The surface this binder covers on the GxxExxY protein of Candidatus Magasanikbacteria consists mainly of one face of a helix, a neighbouring strand and the loops around them. The binder is a 75-residue minibinder that rests its third and fourth helices on this surface and pairs its C-terminal strand with the target's strand. All structures here are modelled, and every effect on binding is predicted from them rather than measured.

Target sequence: MVNNNYTLRRNDLLYPELSYKINGVLFGVHNAIGGNNLERYVQKAVAIGLKKVRLKFEEQYYVPIKYNDKIVGKYFLDFLIEDKVVLELKRGRFIPKNIYSQVGQYLDSLGFKLAIIGCFAQDCVVIKRIVNHNLFS

Starting binder sequence: SARKYLRKAVKAAKNGDDKKSDKYGKKALKAYDKLSDEDKEKFELILSKVMSKYPALDMKVISPEGKFFQRDIVQ

In silico complex, binder last:
Amino acid sequence: MVNNNYTLRRNDLLYPELSYKINGVLFGVHNAIGGNNLERYVQKAVAIGLKKVRLKFEEQYYVPIKYNDKIVGKYFLDFLIEDKVVLELKRGRFIPKNIYSQVGQYLDSLGFKLAIIGCFAQDCVVIKRIVNHNLFS
Amino acid sequence: SARKYLRKAVKAAKNGDDKKSDKYGKKALKAYDKLSDEDKEKFELILSKVMSKYPALDMKVISPEGKFFQRDIVQ
Repeated sequence: MVNNNYTLRRNDLLYPELSYKINGVLFGVHNAIGGNNLERYVQKAVAIGLKKVRLKFEEQYYVPIKYNDKIVGKYFLDFLIEDKVVLELKRGRFIPKNIYSQVGQYLDSLGFKLAIIGCFAQDCVVIKRIVNHNLFS
Repeated sequence: SARKYLRKAVKAAKNGDDKKSDKYGKKALKAYDKLSDEDKEKFELILSKVMSKYPALDMKVISPEGKFFQRDIVQ
């Protein structure tokens, strides 16, 4: 029995210890400020929570969109945590299907394995985990 | 059922009964693993509501993984 080594029981679950800390921050923020605040206020509260649990992170992580080595656009990830996990914050319970595809594409282009989407609904935060299958095959 | 065992595990954890919480958490996980994808999604929403309401609850005592009953969505 391996109760104190949770990650080894589920080989298909990425970064389980890091994810546990991140999810705890999301639940704590929702409990404190609810689901009806502006997304930027939620992002600020999440940053405070991440600092409190002593996780390294970057906010508004810059991602250039390139064509032939020229920058033609840019995107900003809400958080890159421990140089490993992308965290995106959304309002509402429902994640549109195009968001799943969009996240999968930038995970692949950036070489990250996992994105967590925290959807702040009125009554809860819905957490979805999106993995880059190209890094697992 | 997975929902019944989750409720029992949460109640035990809130009362500080680590032995009961671990027992029901393991039963909940076993039942969850057998659910269809649709029923897993319904269970995960229930869990999200519980954890949003009680964020200080120690998930380690109700889950062997030390985390929520979650699945990776492959893209």

At the start, binder Met51 and Pro55 lie against Phe27 of the target helix, while binder Ser48, Lys49 and Ser52 gather around target Cys124. Binder Gln70 and Asp72 reach target Arg129 from a loop, and binder residues 73 to 75 form the paired strand. Each mutant is made from, and compared with, the working design, meaning the best design so far.

## Mutant 1: S48L

If S48L is engineered into this binder, the target is predicted to find it a far looser partner. Ser48, in the binder's third helix, sits against target Cys124, and with leucine there the model finds no reliable placement for the binder. The likely reason is that the helix passes too close to the target to admit a larger side chain. Serine stays.

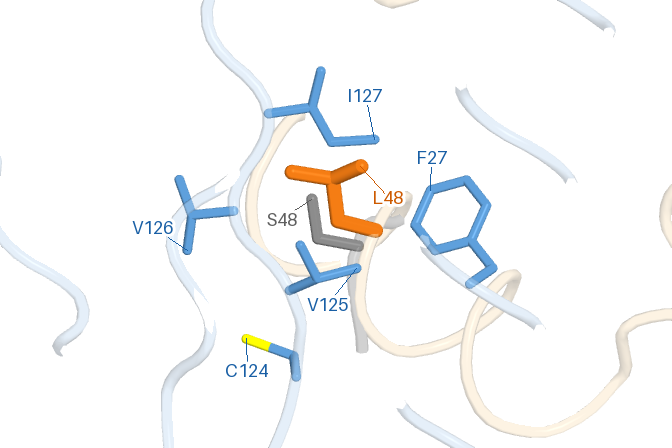
S48L is overlaid on the earlier pose, with the old side chain in gray, the new one in orange and target Phe27, Cys124, Val125, Val126 and Ile127 in blue. Dashes in these pictures mark polar contacts in a single prediction; the text counts only contacts that most of the models share.

## Mutant 2: F68Y

By the model's reckoning, the F68Y mutant is about as good a binder as the working design. Phe68, in the binder loop before the strand, has no consistent target partner, whereas tyrosine lies against target Leu13 and Tyr20. Binder Asp72 also picks up target Leu8. The added contacts bring no clear benefit, so the change is set aside.

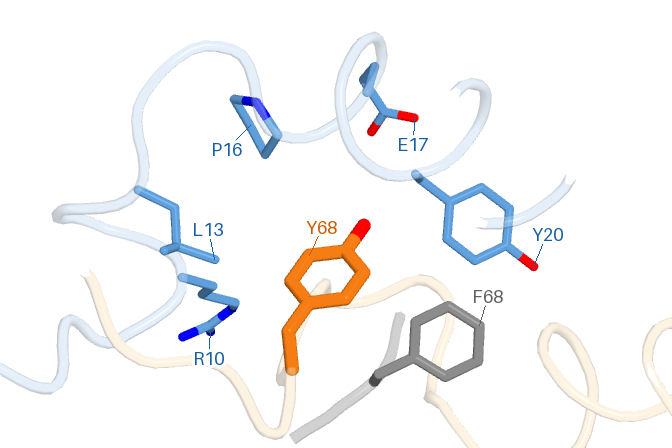
F68Y is shown near target Arg10, Leu13, Pro16, Glu17 and Tyr20, with the old binder overlaid on the new pose.

## Mutant 3: S48I

The S48I mutant shows far poorer predicted binding. As with leucine, replacing the serine beside target Cys124 leaves the binder without a dependable modelled position. Two differently branched hydrophobic residues fare alike, which suggests a need for serine's small size, its hydroxyl or both. Ser48 is retained.

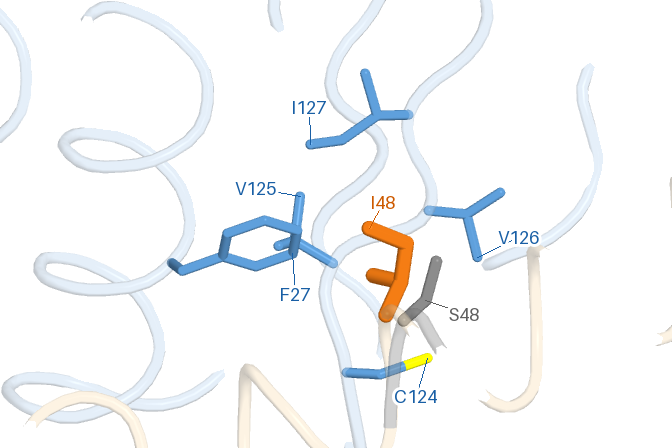
S48I is overlaid on the earlier pose beside target Phe27 and Cys124 through Ile127.

## Mutant 4: M51F

The modelled interface after M51F is plausibly more stable. Both methionine and phenylalanine reach from the binder's third helix to target Phe27, so the partner is unchanged. A rigid aromatic ring probably fits that target ring better than a flexible methionine does. The gain comes despite the loss of a hydrogen bond between binder Gln75 and target His133, and M51F enters the working design.

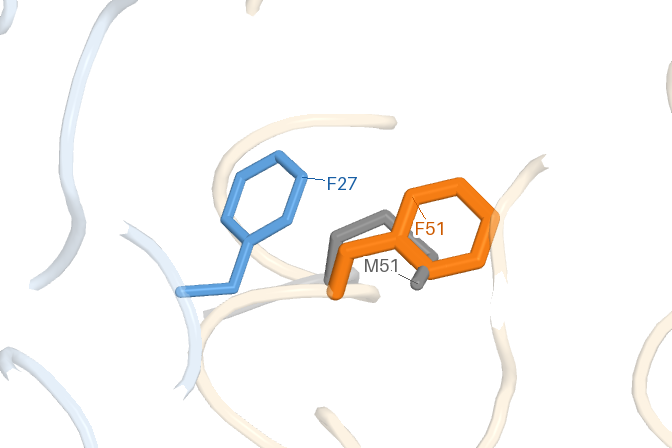
M51F is shown with target Phe27.

## Mutant 5: F51W

With F51W built in, the target is expected to find the binder a much looser partner. Binder Phe51 rests against target Phe27, but the tryptophan version yields no trustworthy arrangement of the complex. Aromatic character alone therefore seems insufficient, and the fused rings may exceed a space that accepts methionine or phenylalanine. Phe51 stays.

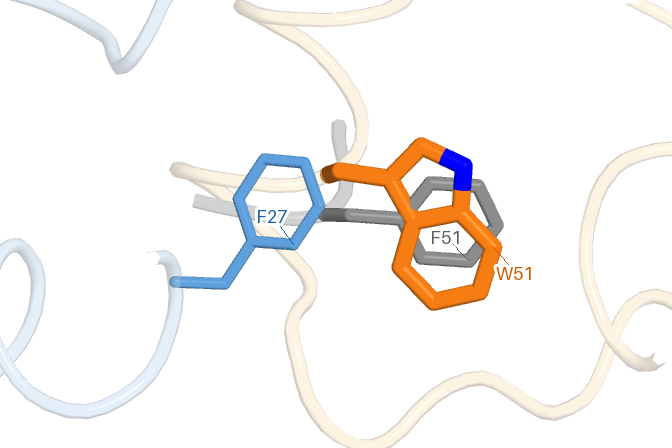
F51W is shown beside target Phe27.

## Mutant 6: Q70D

The model rates the Q70D mutant a far weaker binder than the working design. Gln70, in the binder loop, hydrogen-bonds to target Asn23 and lies along target Arg129. With aspartate, no convincing binding mode emerges. A negative charge near arginine might look attractive, but aspartate is shorter and lacks the amide's hydrogen-bond donor, so it probably cannot preserve the link to the target helix. Glutamine is kept.

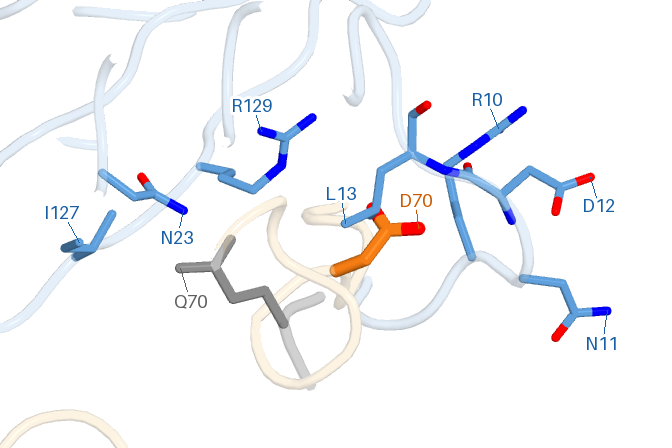
Q70D is overlaid on the earlier pose among target residues including Arg10, Leu13, Asn23, Ile127 and Arg129.

## Mutant 7: D58Y

The D58Y mutant shows better predicted binding. Asp58, in the binder's fourth helix, only grazes target Tyr20. Tyrosine spreads across target Tyr20, Asn23, Gly24 and Phe27, and hydrogen-bonds to that asparagine. Glycine leaves a hollow on a helix face, which the ring plausibly fills between the target's aromatic side chains. Binder Ile62 also gains contact with target Tyr20, and binder Pro64 with target Glu17. D58Y is carried forward.

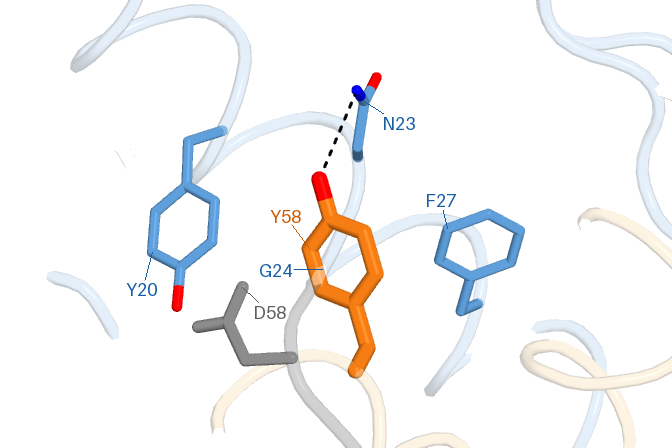
D58Y is shown with target Tyr20, Asn23, Gly24 and Phe27.

## Mutant 8: K67R and R71A

After K67R and R71A together, the interface is predicted to be more stable. Both positions are in the binder loop, and position 67 has no lasting target contact as either lysine or arginine. Binder Arg71 touches target Leu8 but puts its positive charge near target Lys128. Alanine removes that charge, keeps target Leu8 and adds target Arg10, while binder Ile73 gains contact with target Lys128. Relief of repulsion is a reasonable explanation, though neither change is tested alone. Both join the working design.

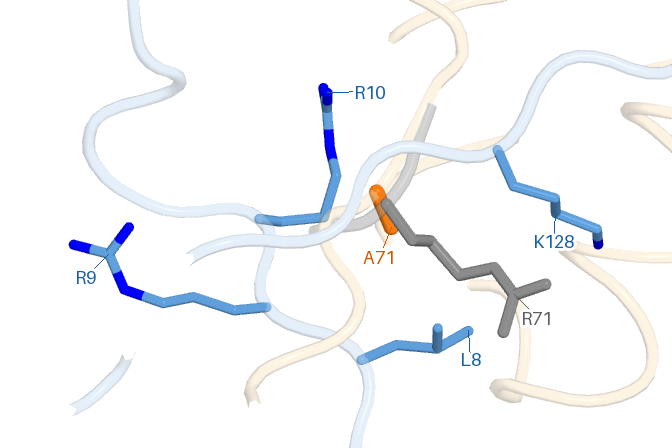
R71A is shown with target Leu8, Arg9, Arg10 and Lys128.

## Mutant 9: F51V and D72E

If F51V and D72E are introduced together, the target is predicted to hold the binder far more loosely. Valine still reaches target Phe27, though it has less surface to offer. In the working design, binder Asp72 forms salt bridges with target Arg9 and Arg129 and a backbone hydrogen bond with Arg9. The longer glutamate keeps target Arg129 and Val131 but loses Arg9, and the salt bridge from binder Asp33 to target Arg10 also disappears. Either change could be responsible, and neither is adopted.

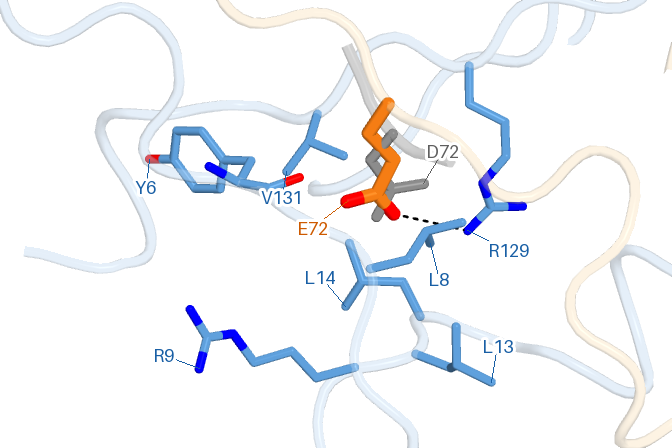
D72E is shown among target residues including Arg9, Leu13, Arg129 and Val131.

## Mutant 10: D72L

As computed, the D72L mutant is a far weaker binder than the working design. Leucine gives up the aspartate's salt bridges to target Arg9 and Arg129 and finds no stable contact in exchange. The binder shifts, and its Glu41 loses a salt bridge to target Lys128. Since leucine is roughly aspartate's shape, the result points to the carboxylate as an anchor in this basic patch. Asp72 stays.

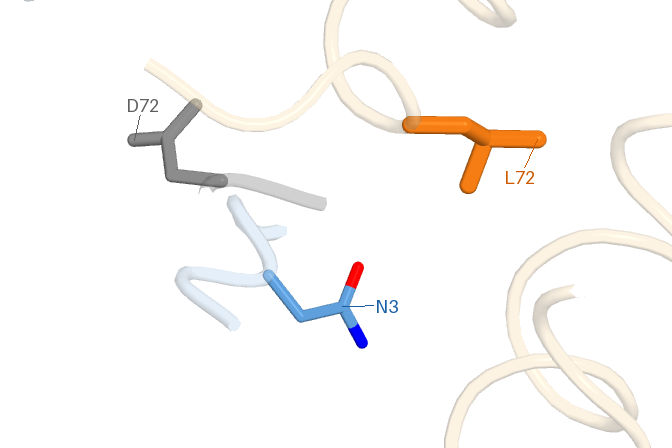
D72L is shown with target Asn3, the old binder being overlaid on the new pose.

## Mutant 11: E41V

The E41V mutant shows essentially unchanged predicted binding. Glu41, in the binder's third helix, touches target Leu8 and forms a salt bridge with target Lys128, whereas valine merely brushes the lysine. That bridge appears dispensable, perhaps because water competes well for both charges. With no clear gain, the working design keeps glutamate.

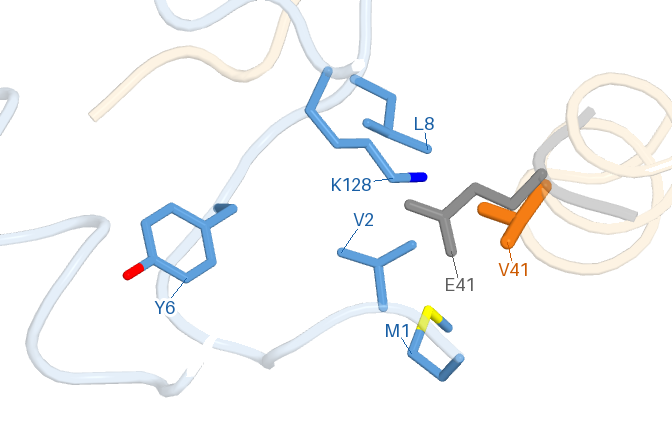
E41V is shown with target Met1, Val2, Tyr6, Leu8 and Lys128.

## Mutant 12: V74P

The modelled interface after V74P is plausibly less stable. Val74, in the binder strand, makes a backbone hydrogen bond with target Thr7 and touches target Arg9, Val131 and His133. Proline holds none of these contacts, and the binder moves on the target. Proline has no backbone NH and restricts the chain's geometry, which probably disrupts strand pairing. Valine is retained.

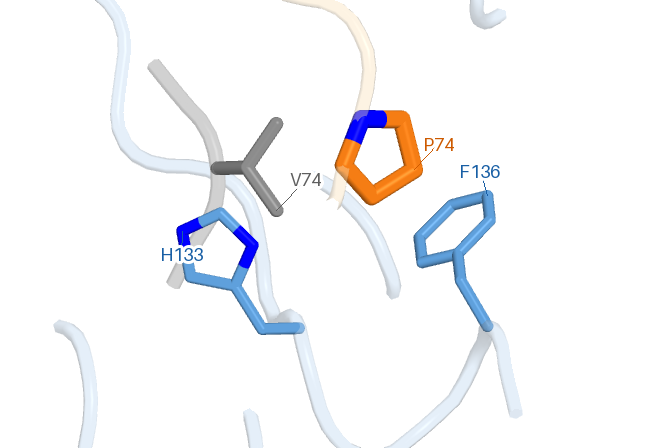
V74P is shown near target His133 and Phe136, with the old binder overlaid on the new pose.

## Mutant 13: Q70V

Given Q70V, the binder is expected to be a far looser partner for the target. Binder Gln70 hydrogen-bonds to target Asn23 and, through its backbone, to target Arg10. Valine loses those bonds and only skims target Arg10 and Arg129. Together with the aspartate result, this suggests that the position needs both reach and a polar amide. Gln70 stays.

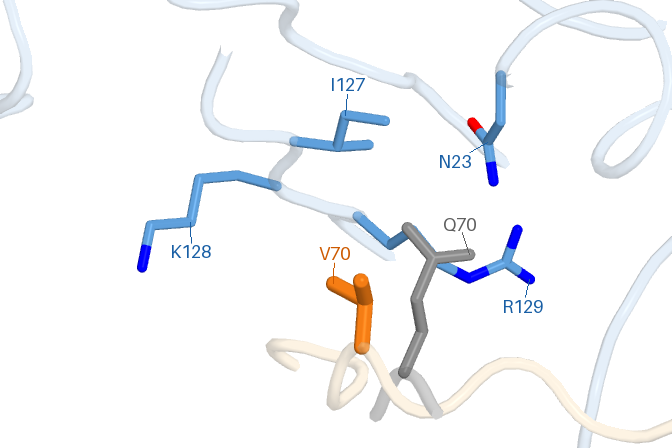
Q70V is shown with target Asn23, Ile127, Lys128 and Arg129.

## Mutant 14: V50I

By the model's reckoning, the V50I mutant is a stronger binder than the working design. Neither residue at this third-helix position makes a persistent target contact, and binder Met59 actually loses its hold on target Tyr20. The contacts do not explain the gain, although better packing within the binder is one possibility. V50I is carried forward.

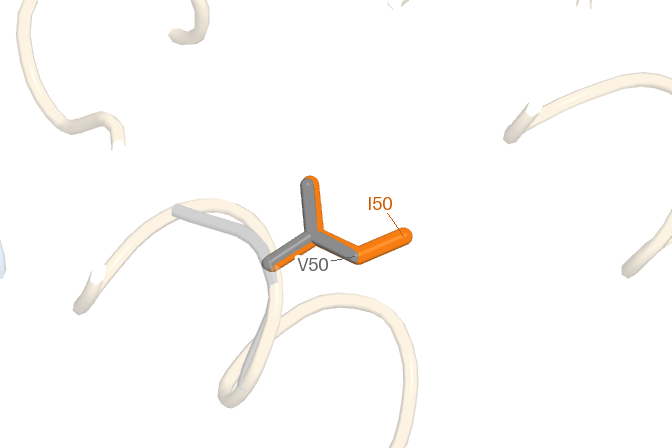
V50I is shown with no target residue close enough to be drawn.

## Mutant 15: E41F

The E41F mutant shows much poorer computed binding. Phenylalanine lies against target Lys128 in place of the glutamate's salt bridge. Farther away, binder Val74 loses target Val131, and binder Gln75 loses target Tyr100 and Ile130. Because valine was tolerated here, lost charge is an unlikely explanation by itself. More plausibly, the bulky ring disturbs how the binder strand is seated. Glu41 remains.

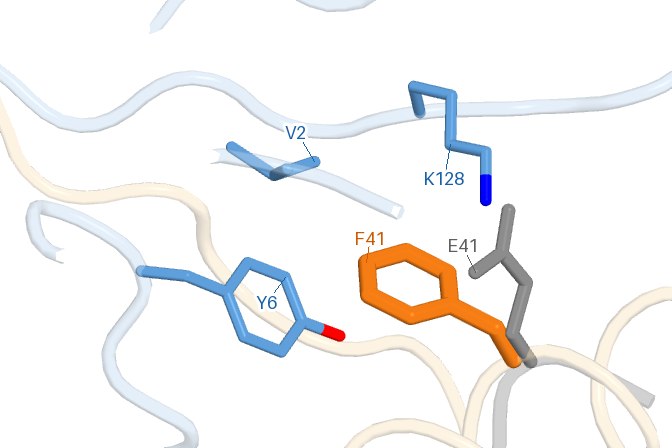
E41F is shown with target Val2, Tyr6 and Lys128.

## Mutant 16: Y32F

The interface after Y32F is predicted to be far less stable. Tyr32, in the binder's second helix, has no regular target contact in the working design. Phenylalanine makes a glancing contact with target Arg10, which binder Leu29 now also touches. These small differences do not account for so large a drop, and any role for the hydroxyl remains a guess. Tyrosine is kept.

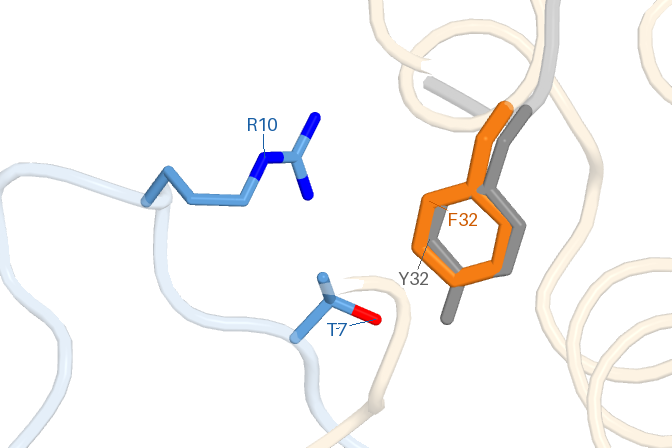
Y32F is shown with target Thr7 and Arg10.

## The resulting design and the target's preferences

The best design overall is mutant 14, which carries V50I, M51F, D58Y, K67R and R71A. Its predicted binding is far better than that of the starting design, and its interface is modelled with confidence.

Final binder sequence: SARKYLRKAVKAAKNGDDKKSDKYGKKALKAYDKLSDEDKEKFELILSKIFSKYPALYMKVISPEGRFFQADIVQ

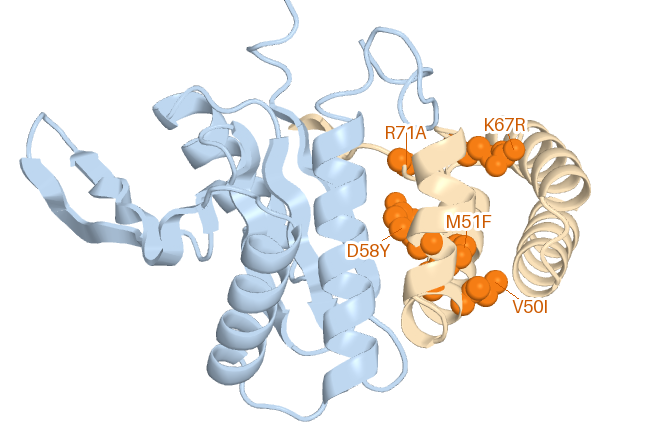
The whole final complex is shown with the target in pale blue, the binder in pale orange and the side chains that differ from the start as orange spheres.

Against the target helix, the predictions favor aromatic side chains of suitable size: binder Phe51 on target Phe27, and binder Tyr58 across target Tyr20, Asn23, Gly24 and Phe27. Beside target Cys124, they favor a small serine at binder position 48. The binder loop does best with Gln70 reaching target Asn23 and an acidic Asp72 facing target Arg129, followed by a strand whose Ile73 and Gln75 pair with the target backbone from Arg129 to His133. Alanine at binder position 71, near target Lys128, is favored over arginine, though only tested alongside K67R. Binder Ile50 and Tyr32 are also preferred, for reasons the contacts leave open.

The predictions argue against larger hydrophobic residues at binder position 48, tryptophan at 51, shorter side chains at 70, a hydrophobic replacement at 72 and proline at 74. Binder position 41 can give up its charge for valine, but a bulky ring there is best avoided.